The target was large ribosomal subunit protein eL30.

Target sequence: MVATKKTKKSLESINSRLQLVMKSGKYVLGYKQTLKMIRHGKVKLVILANNCPALRKSEVEYYAMLAKTGVHHYSGNNIELGTACGKYYRVCTLAIIDPGDSDIIRNMPEQTGEK

Starting binder, a nanobody (both chains numbered sequentially): QVQLQESGGGLVQAGGSLRLSCAASGRTSDIKIMGWFRQAPGKEREFVAAVYLSDGIAYYADSVKGRFTISRDNAKNTVFLQMNSLKPEDTAVYYCAGLSDDDGGFDLEDFDYWGKGTQVTVSS

All structures and binding changes here were predicted by computer, and none was measured at the bench.

## Step 1: G105E/F106E

In the binder's CDR3, Gly105 grazed the target's Leu29 and Tyr89, and Phe106 packed against Tyr89. On this prediction, G105E/F106E would make binding much weaker. No reliable pose emerged, perhaps because two carboxylates suited this largely nonpolar patch poorly. The starting nanobody remained the working design.

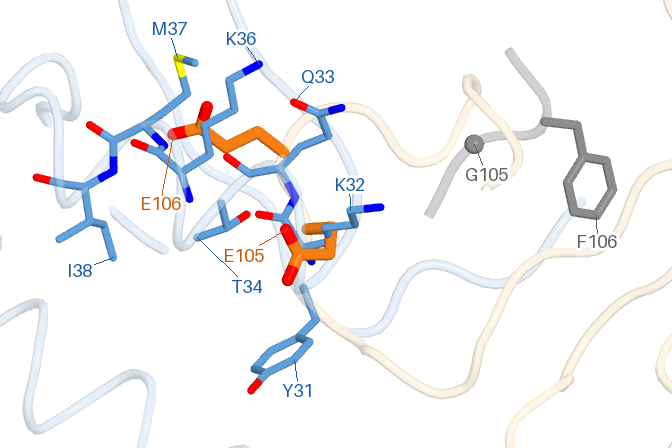
G105E/F106E laid onto the earlier pose near target Tyr31, Lys32 and Gln33, with old side chains gray, new ones orange and target residues blue. The close-ups each come from a single predicted structure, whose polar contacts are dashed; the text follows the consensus of the predictions, so the two can differ.

## Step 2: D103F/D110Y

CDR3's Asp103 formed a salt bridge with target Arg56, hydrogen-bonded to Thr93 and the backbone of Tyr31, Cys92 and Thr93, and packed against Gly30, Tyr31 and Cys92. Asp110 only brushed target Lys32 and Gln33. With D103F/D110Y, predicted affinity decreased, and the pair was dropped. The pose was uncertain, but phenylalanine could not have supplied Asp103's polar side-chain bonds.

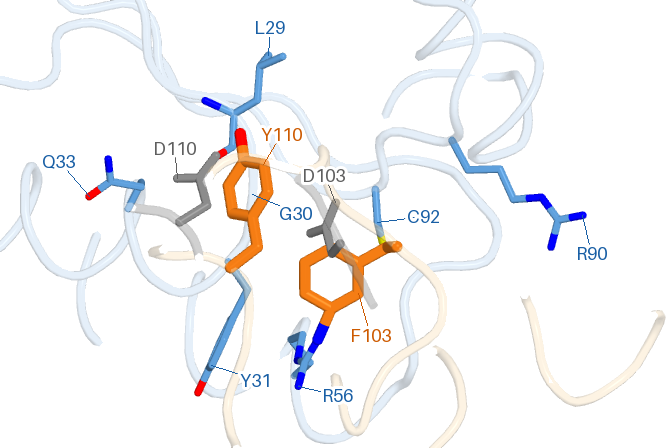
D103F/D110Y with target Tyr31, Gln33, Arg56 and Cys92.

## Step 3: Y59F/F106Y

CDR2's Tyr59 lay against target Tyr88 and Tyr89 and hydrogen-bonded to the Tyr88 backbone, while Phe106 rested on Tyr89. Relative to the working design, Y59F/F106Y made the modelled interaction neither stronger nor weaker, and was not kept. Both rings retained their packing. The bond to Tyr88 disappeared, and a backbone bond appeared between binder Gly105 and target Leu29. Packing probably mattered more here than the hydroxyl.

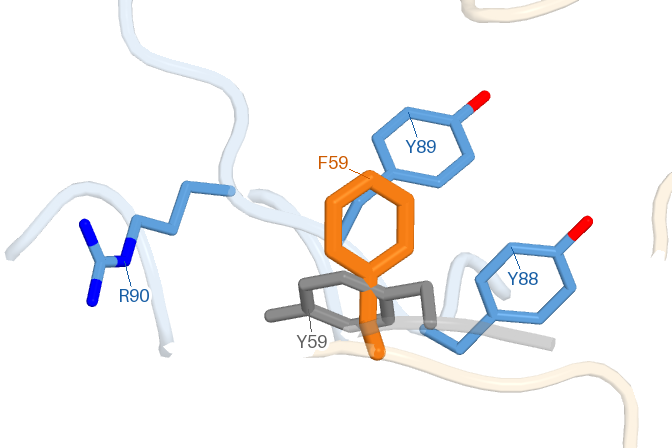
Y59F with target Tyr88, Tyr89 and Arg90.

## Step 4: Y52F/G104K

CDR2's Tyr52 packed against target Arg90 and hydrogen-bonded to its backbone. CDR3's Gly104 lightly touched target Leu29, Gly30, Tyr89 and Arg90. The Y52F/G104K replacements severely compromised predicted affinity and were discarded. No dependable pose resulted. Lysine may have crowded the site and brought positive charge too near Arg90, though its effect was not isolated.

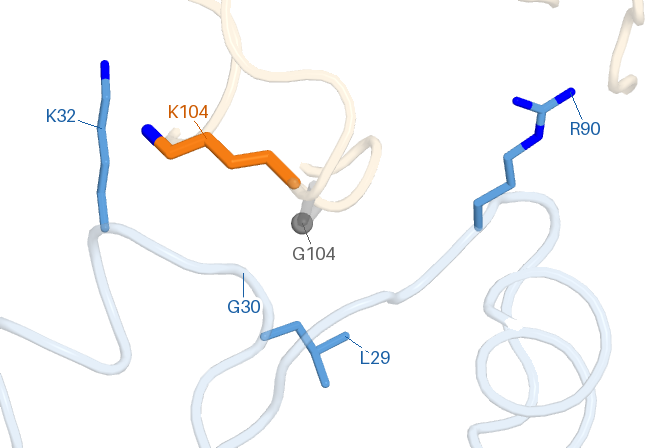
G104K with target Leu29, Gly30, Lys32 and Arg90.

## Step 5: G104M/G105Y

Both binder glycines skimmed target Leu29 and Tyr89, with Gly104 also near Gly30 and Arg90. The modelled grip of the G104M/G105Y variant loosened sharply, and it was set aside. It could not be placed with confidence. Glycine permits close approach and unusual backbone angles, and two bulky residues may have prevented both.

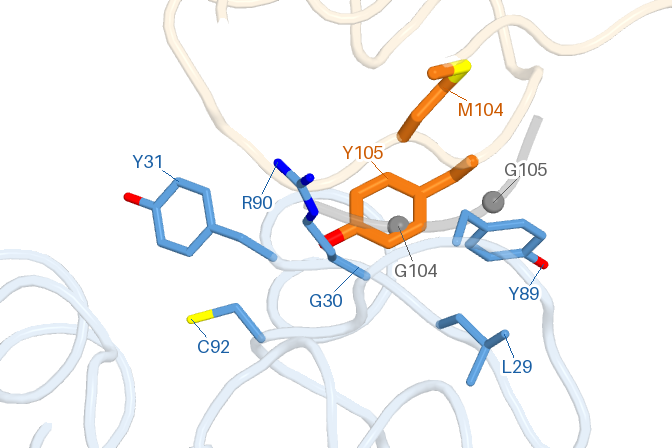
G104M/G105Y with target Leu29, Gly30, Tyr89 and Arg90.

## Step 6: Y52D/Y59M

Binder Tyr52 leaned on target Arg90 and Tyr59 on Tyr88 and Tyr89, each adding a hydrogen bond to the target backbone. Computed for Y52D/Y59M: far weaker binding, so neither was kept. No trustworthy pose was available to explain this, although losing both rings at once may have cost CDR2 too much packing.

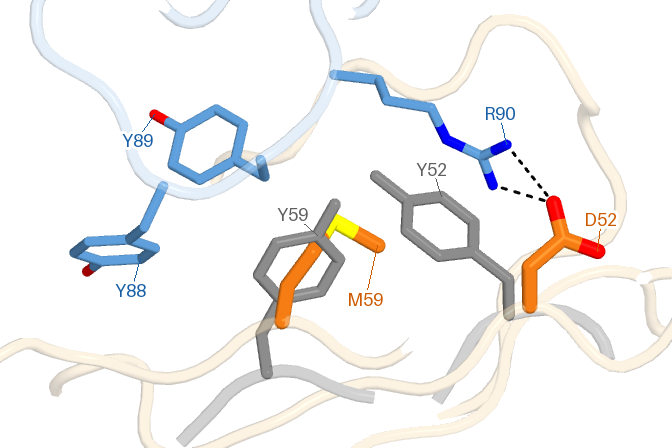
Y52D/Y59M with target Tyr88, Tyr89 and Arg90.

## Step 7: I57E/F106I

CDR2's Ile57 just reached target Arg90, and Phe106 packed against Tyr89. On this prediction, I57E/F106I would leave binding about the same, and the working design stood. Glu57 lay against Arg90 without a salt bridge, Ile106 contacted both Tyr88 and Tyr89, and binder Asp101 gained packing with target Lys32. Position 106 apparently could do without a ring if it stayed hydrophobic.

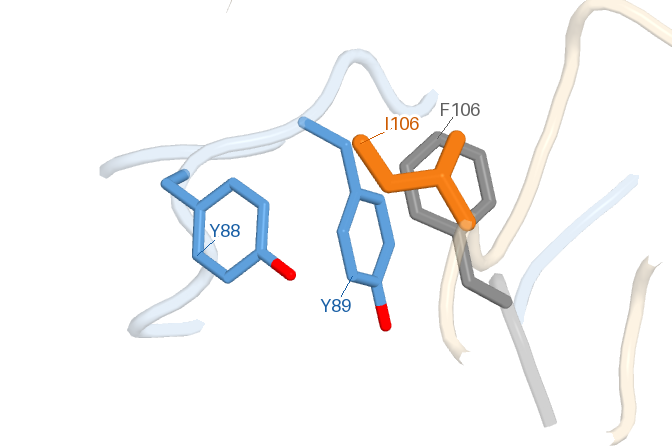
F106I with target Tyr88 and Tyr89.

## Step 8: Y59P/D103Y

Binder Tyr59 covered target Tyr88 and Tyr89, and Asp103 held its polar network with Tyr31, Arg56, Cys92 and Thr93. As a result of Y59P/D103Y, computed affinity fell, and the pair was dropped. The pose was unresolved. Proline may have distorted the binder's strand, while tyrosine lacked the charge to pair with Arg56.

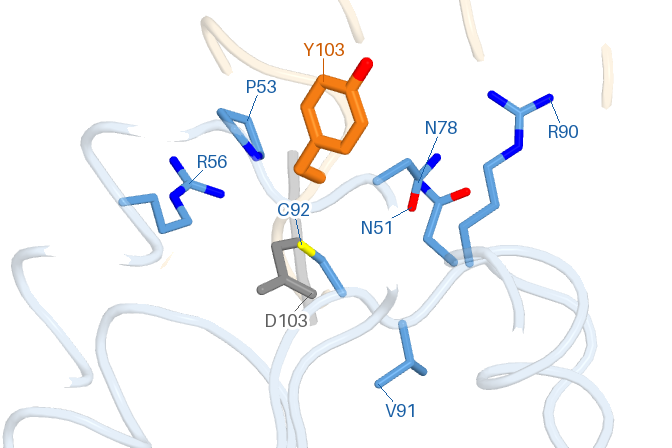
D103Y with target Arg56, Asn78, Arg90 and Cys92.

## Step 9: Y52F/G105Y

Binder Tyr52 packed and hydrogen-bonded at target Arg90, while Gly105 sat lightly against Leu29 and Tyr89. Relative to the working design, Y52F/G105Y made the predicted interaction much weaker and was not adopted. No credible pose was found. Each replacement had already appeared in a much weaker pair, so blame stayed unassigned, though tyrosine was by far the larger change in size.

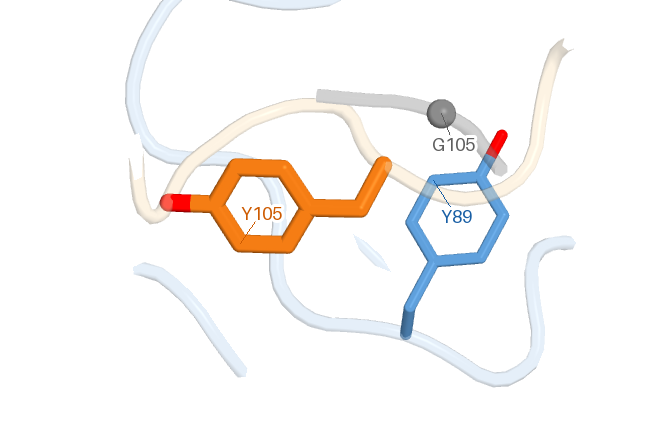
G105Y with target Tyr89.

## Step 10: S54E/S100N

Neither Ser54 in CDR2 nor Ser100 in CDR3 had a lasting contact with the target. The S54E/S100N replacements boosted predicted affinity, and this variant became the working design. Asn100 hydrogen-bonded to target Lys32, plausibly because its amide reached farther than serine's hydroxyl. Glu54 made no steady contact, though its charge may have complemented the basic target from a distance. Their contributions could not be separated.

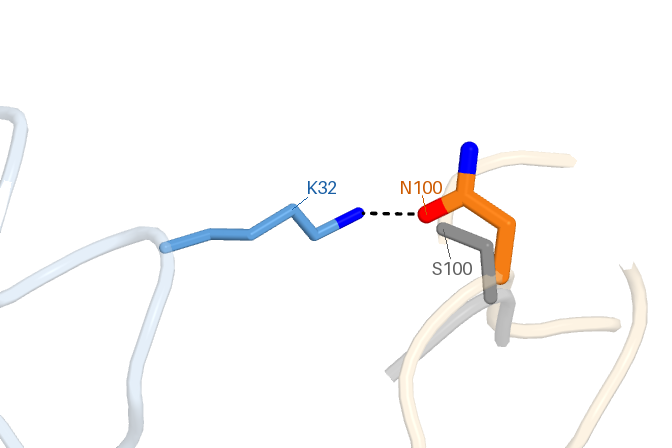
S100N with target Lys32.

## Step 11: Y59D/G105T

In the new working design, Tyr59 packed against target Tyr88 and Tyr89 without its earlier hydrogen bond, and Gly105 still grazed Leu29 and Tyr89. The predicted grip of the Y59D/G105T variant loosened greatly, and it was discarded. Asp59 retained only Tyr88, while Thr105 pressed against Leu29 and Tyr89. A short, charged side chain was probably a poor substitute for the ring, and threonine may have strained the loop.

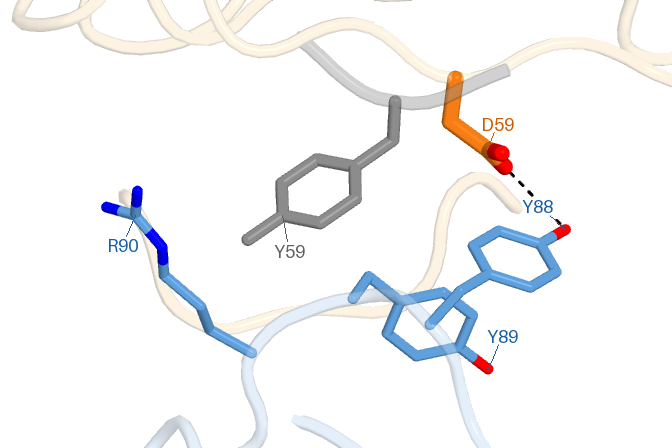
Y59D with target Tyr88, Tyr89 and Arg90.

## Step 12: A58T/G105Q

CDR2's Ala58 made no steady target contact, and Gly105 brushed target Leu29 and Tyr89. Computed for A58T/G105Q: much weaker binding, leaving the working design unchanged. Thr58 also stayed clear of the target. Gln105 packed and hydrogen-bonded with Tyr89, but binder Asp103 lost its backbone-to-backbone bond with target Tyr31. The new contacts may have come at the expense of the loop's fit.

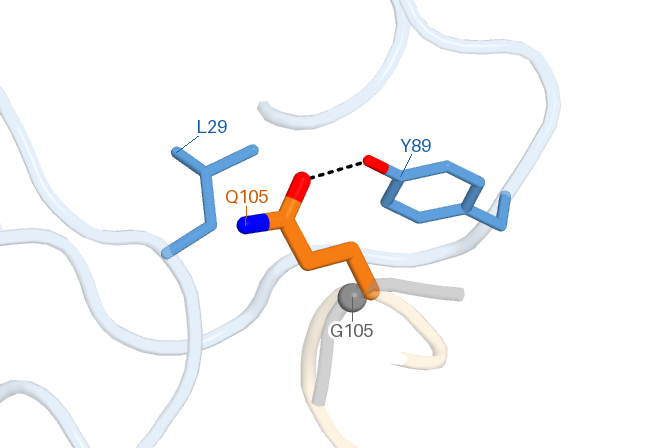
G105Q with target Leu29 and Tyr89.

## Step 13: Y52T/D110I

Binder Tyr52 now only packed against target Arg90, and Asp110 made glancing contact with Leu29 and Gln33. On this prediction, Y52T/D110I would make binding stronger, and it became the working design. Thr52 scarcely reached Arg90, while Ile110 packed against Gln33 and hydrogen-bonded through its backbone to Lys32.

Elsewhere, binder Asp102 switched its salt bridge from target Arg56 to Arg90, and Gly104 gained a backbone bond with Arg90. Binder Asn100 lost its bond to Lys32, and Asp103 its backbone-to-backbone bond with Tyr31. The smaller threonine may have opened Arg90 to CDR3 while isoleucine added nonpolar contact, but neither was tested alone.

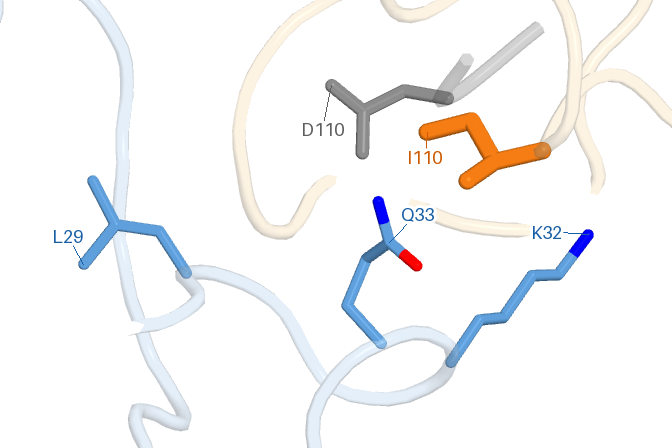
D110I with target Leu29, Lys32 and Gln33.

## Step 14: I57V/G105P

Binder Ile57 grazed target Arg90, and Gly105 now brushed only Tyr89. With I57V/G105P, modelled affinity dropped steeply, and the pair was not kept. Val57 still only grazed Arg90, while Pro105 packed against Leu29 and Tyr89. Binder Asp103 traded its packing on target Gly30, its bond to Tyr31 and its Arg56 salt bridge for contacts with Asn78, Arg90 and Val91. That displacement was a likely cost.

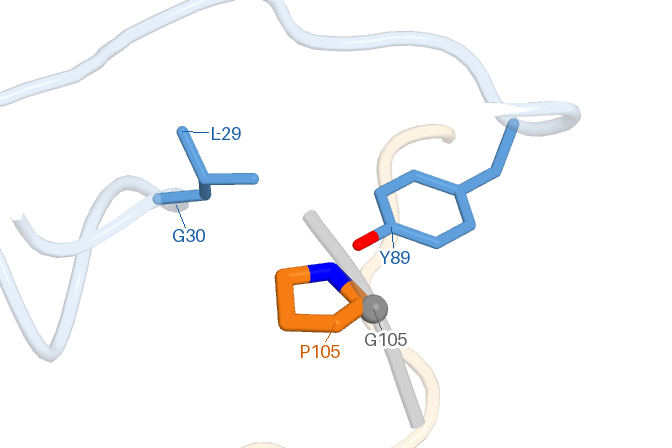
G105P with target Leu29, Gly30 and Tyr89.

## Step 15: L99K/G105P

CDR3's Leu99 lightly touched target Lys32, as Gly105 did Tyr89. Relative to the working design, L99K/G105P left the predicted interaction essentially unchanged and was not adopted. Lys99 had no steady contact, and Pro105 again met Leu29 and Tyr89. Binder Asp103 lost the Arg56 salt bridge but stayed with Gly30 and Tyr31. Proline thus seemed tolerable when Asp103 held its place, though the contacts did not explain why it did so here.

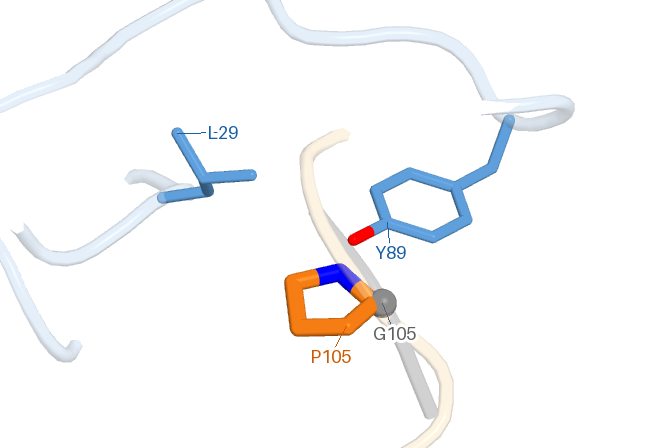
G105P with target Leu29 and Tyr89.

## Step 16: E54S/G105P

Binder Glu54 had no lasting target contact, and Gly105 skimmed target Tyr89. The E54S/G105P replacements compromised computed affinity and were dropped. Ser54 made no steady contact either, and Pro105 packed as before. Binder Asp103 again left target Gly30 and Tyr31 for Asn78, Arg90 and Val91, and Asp102 lost its bridge to Arg90. Since the loop had also moved, the loss could not be assigned to removing Glu54's charge.

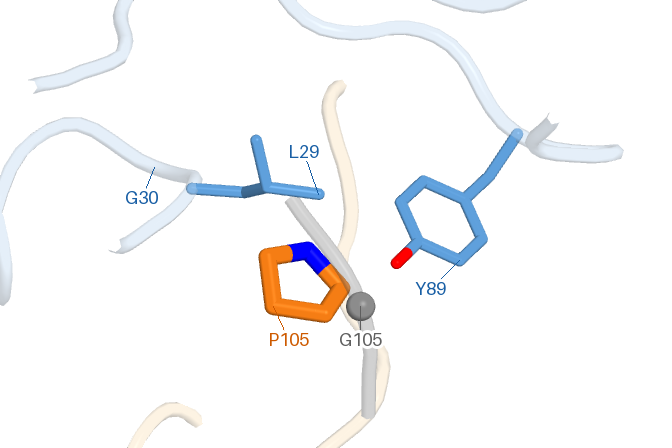
G105P beside target Leu29, Gly30 and Tyr89.

## Step 17: Y59W/D102T

Binder Tyr59 rested on target Tyr88 and Tyr89, and Asp102 formed a salt bridge with Arg90. The predicted grip of the Y59W/D102T variant loosened drastically, so the working design stood. No reliable pose was obtained. Threonine could not have kept the salt bridge, and tryptophan may have been too large for the site.

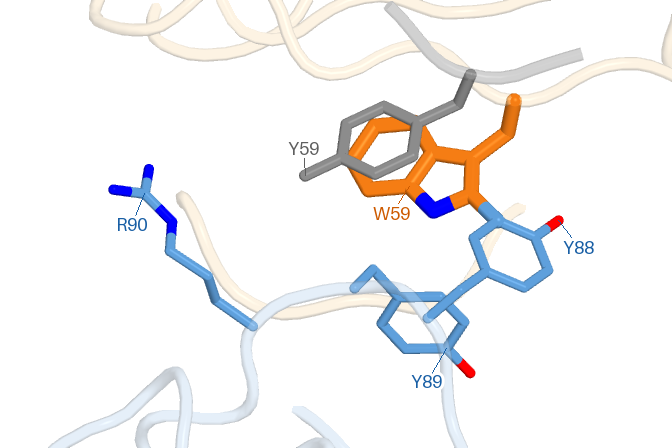
Y59W with target Tyr88, Tyr89 and Arg90.

## Final design and the target's preferences

The best design came from step 13 and carried Y52T/S54E/S100N/D110I. It was predicted to bind far better than the start, with moderate confidence in the modelled interface.

Final sequence: QVQLQESGGGLVQAGGSLRLSCAASGRTSDIKIMGWFRQAPGKEREFVAAVTLEDGIAYYADSVKGRFTISRDNAKNTVFLQMNSLKPEDTAVYYCAGLNDDDGGFDLEIFDYWGKGTQVTVSS

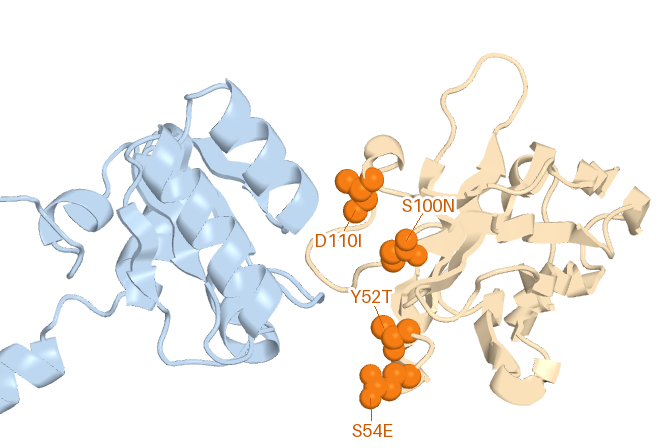
The final complex, with the target pale blue, the binder pale orange and side chains that differ from the start as orange spheres.

The predictions favored acidic binder residues facing the target's basic ones: Asp55 and Asp102 at Arg90, Asp101 and Asp103 at Arg56, and Asp112 at Lys32. Asp103 appeared central, its small carboxylate also bonding to the target backbone at Tyr31, Cys92 and Thr93.

The target's Tyr88 and Tyr89 seemed to suit tyrosine or phenylalanine at binder position 59, with phenylalanine, tyrosine or isoleucine at 106. Target Gln33 took hydrogen bonds from binder Asp107 and Glu109 and packing from Ile110. The gains came in pairs, Glu54 with Asn100 and the small Thr52 with the hydrophobic Ile110.

The predictions favored glycine at binder positions 104 and 105, where no replacement gave an improved design, even when it added contacts. Bulk in that turn, aromatics at 103, acids against the target's tyrosine pair and removal of Asp102's charge all looked best avoided, although each was seen only alongside a second replacement.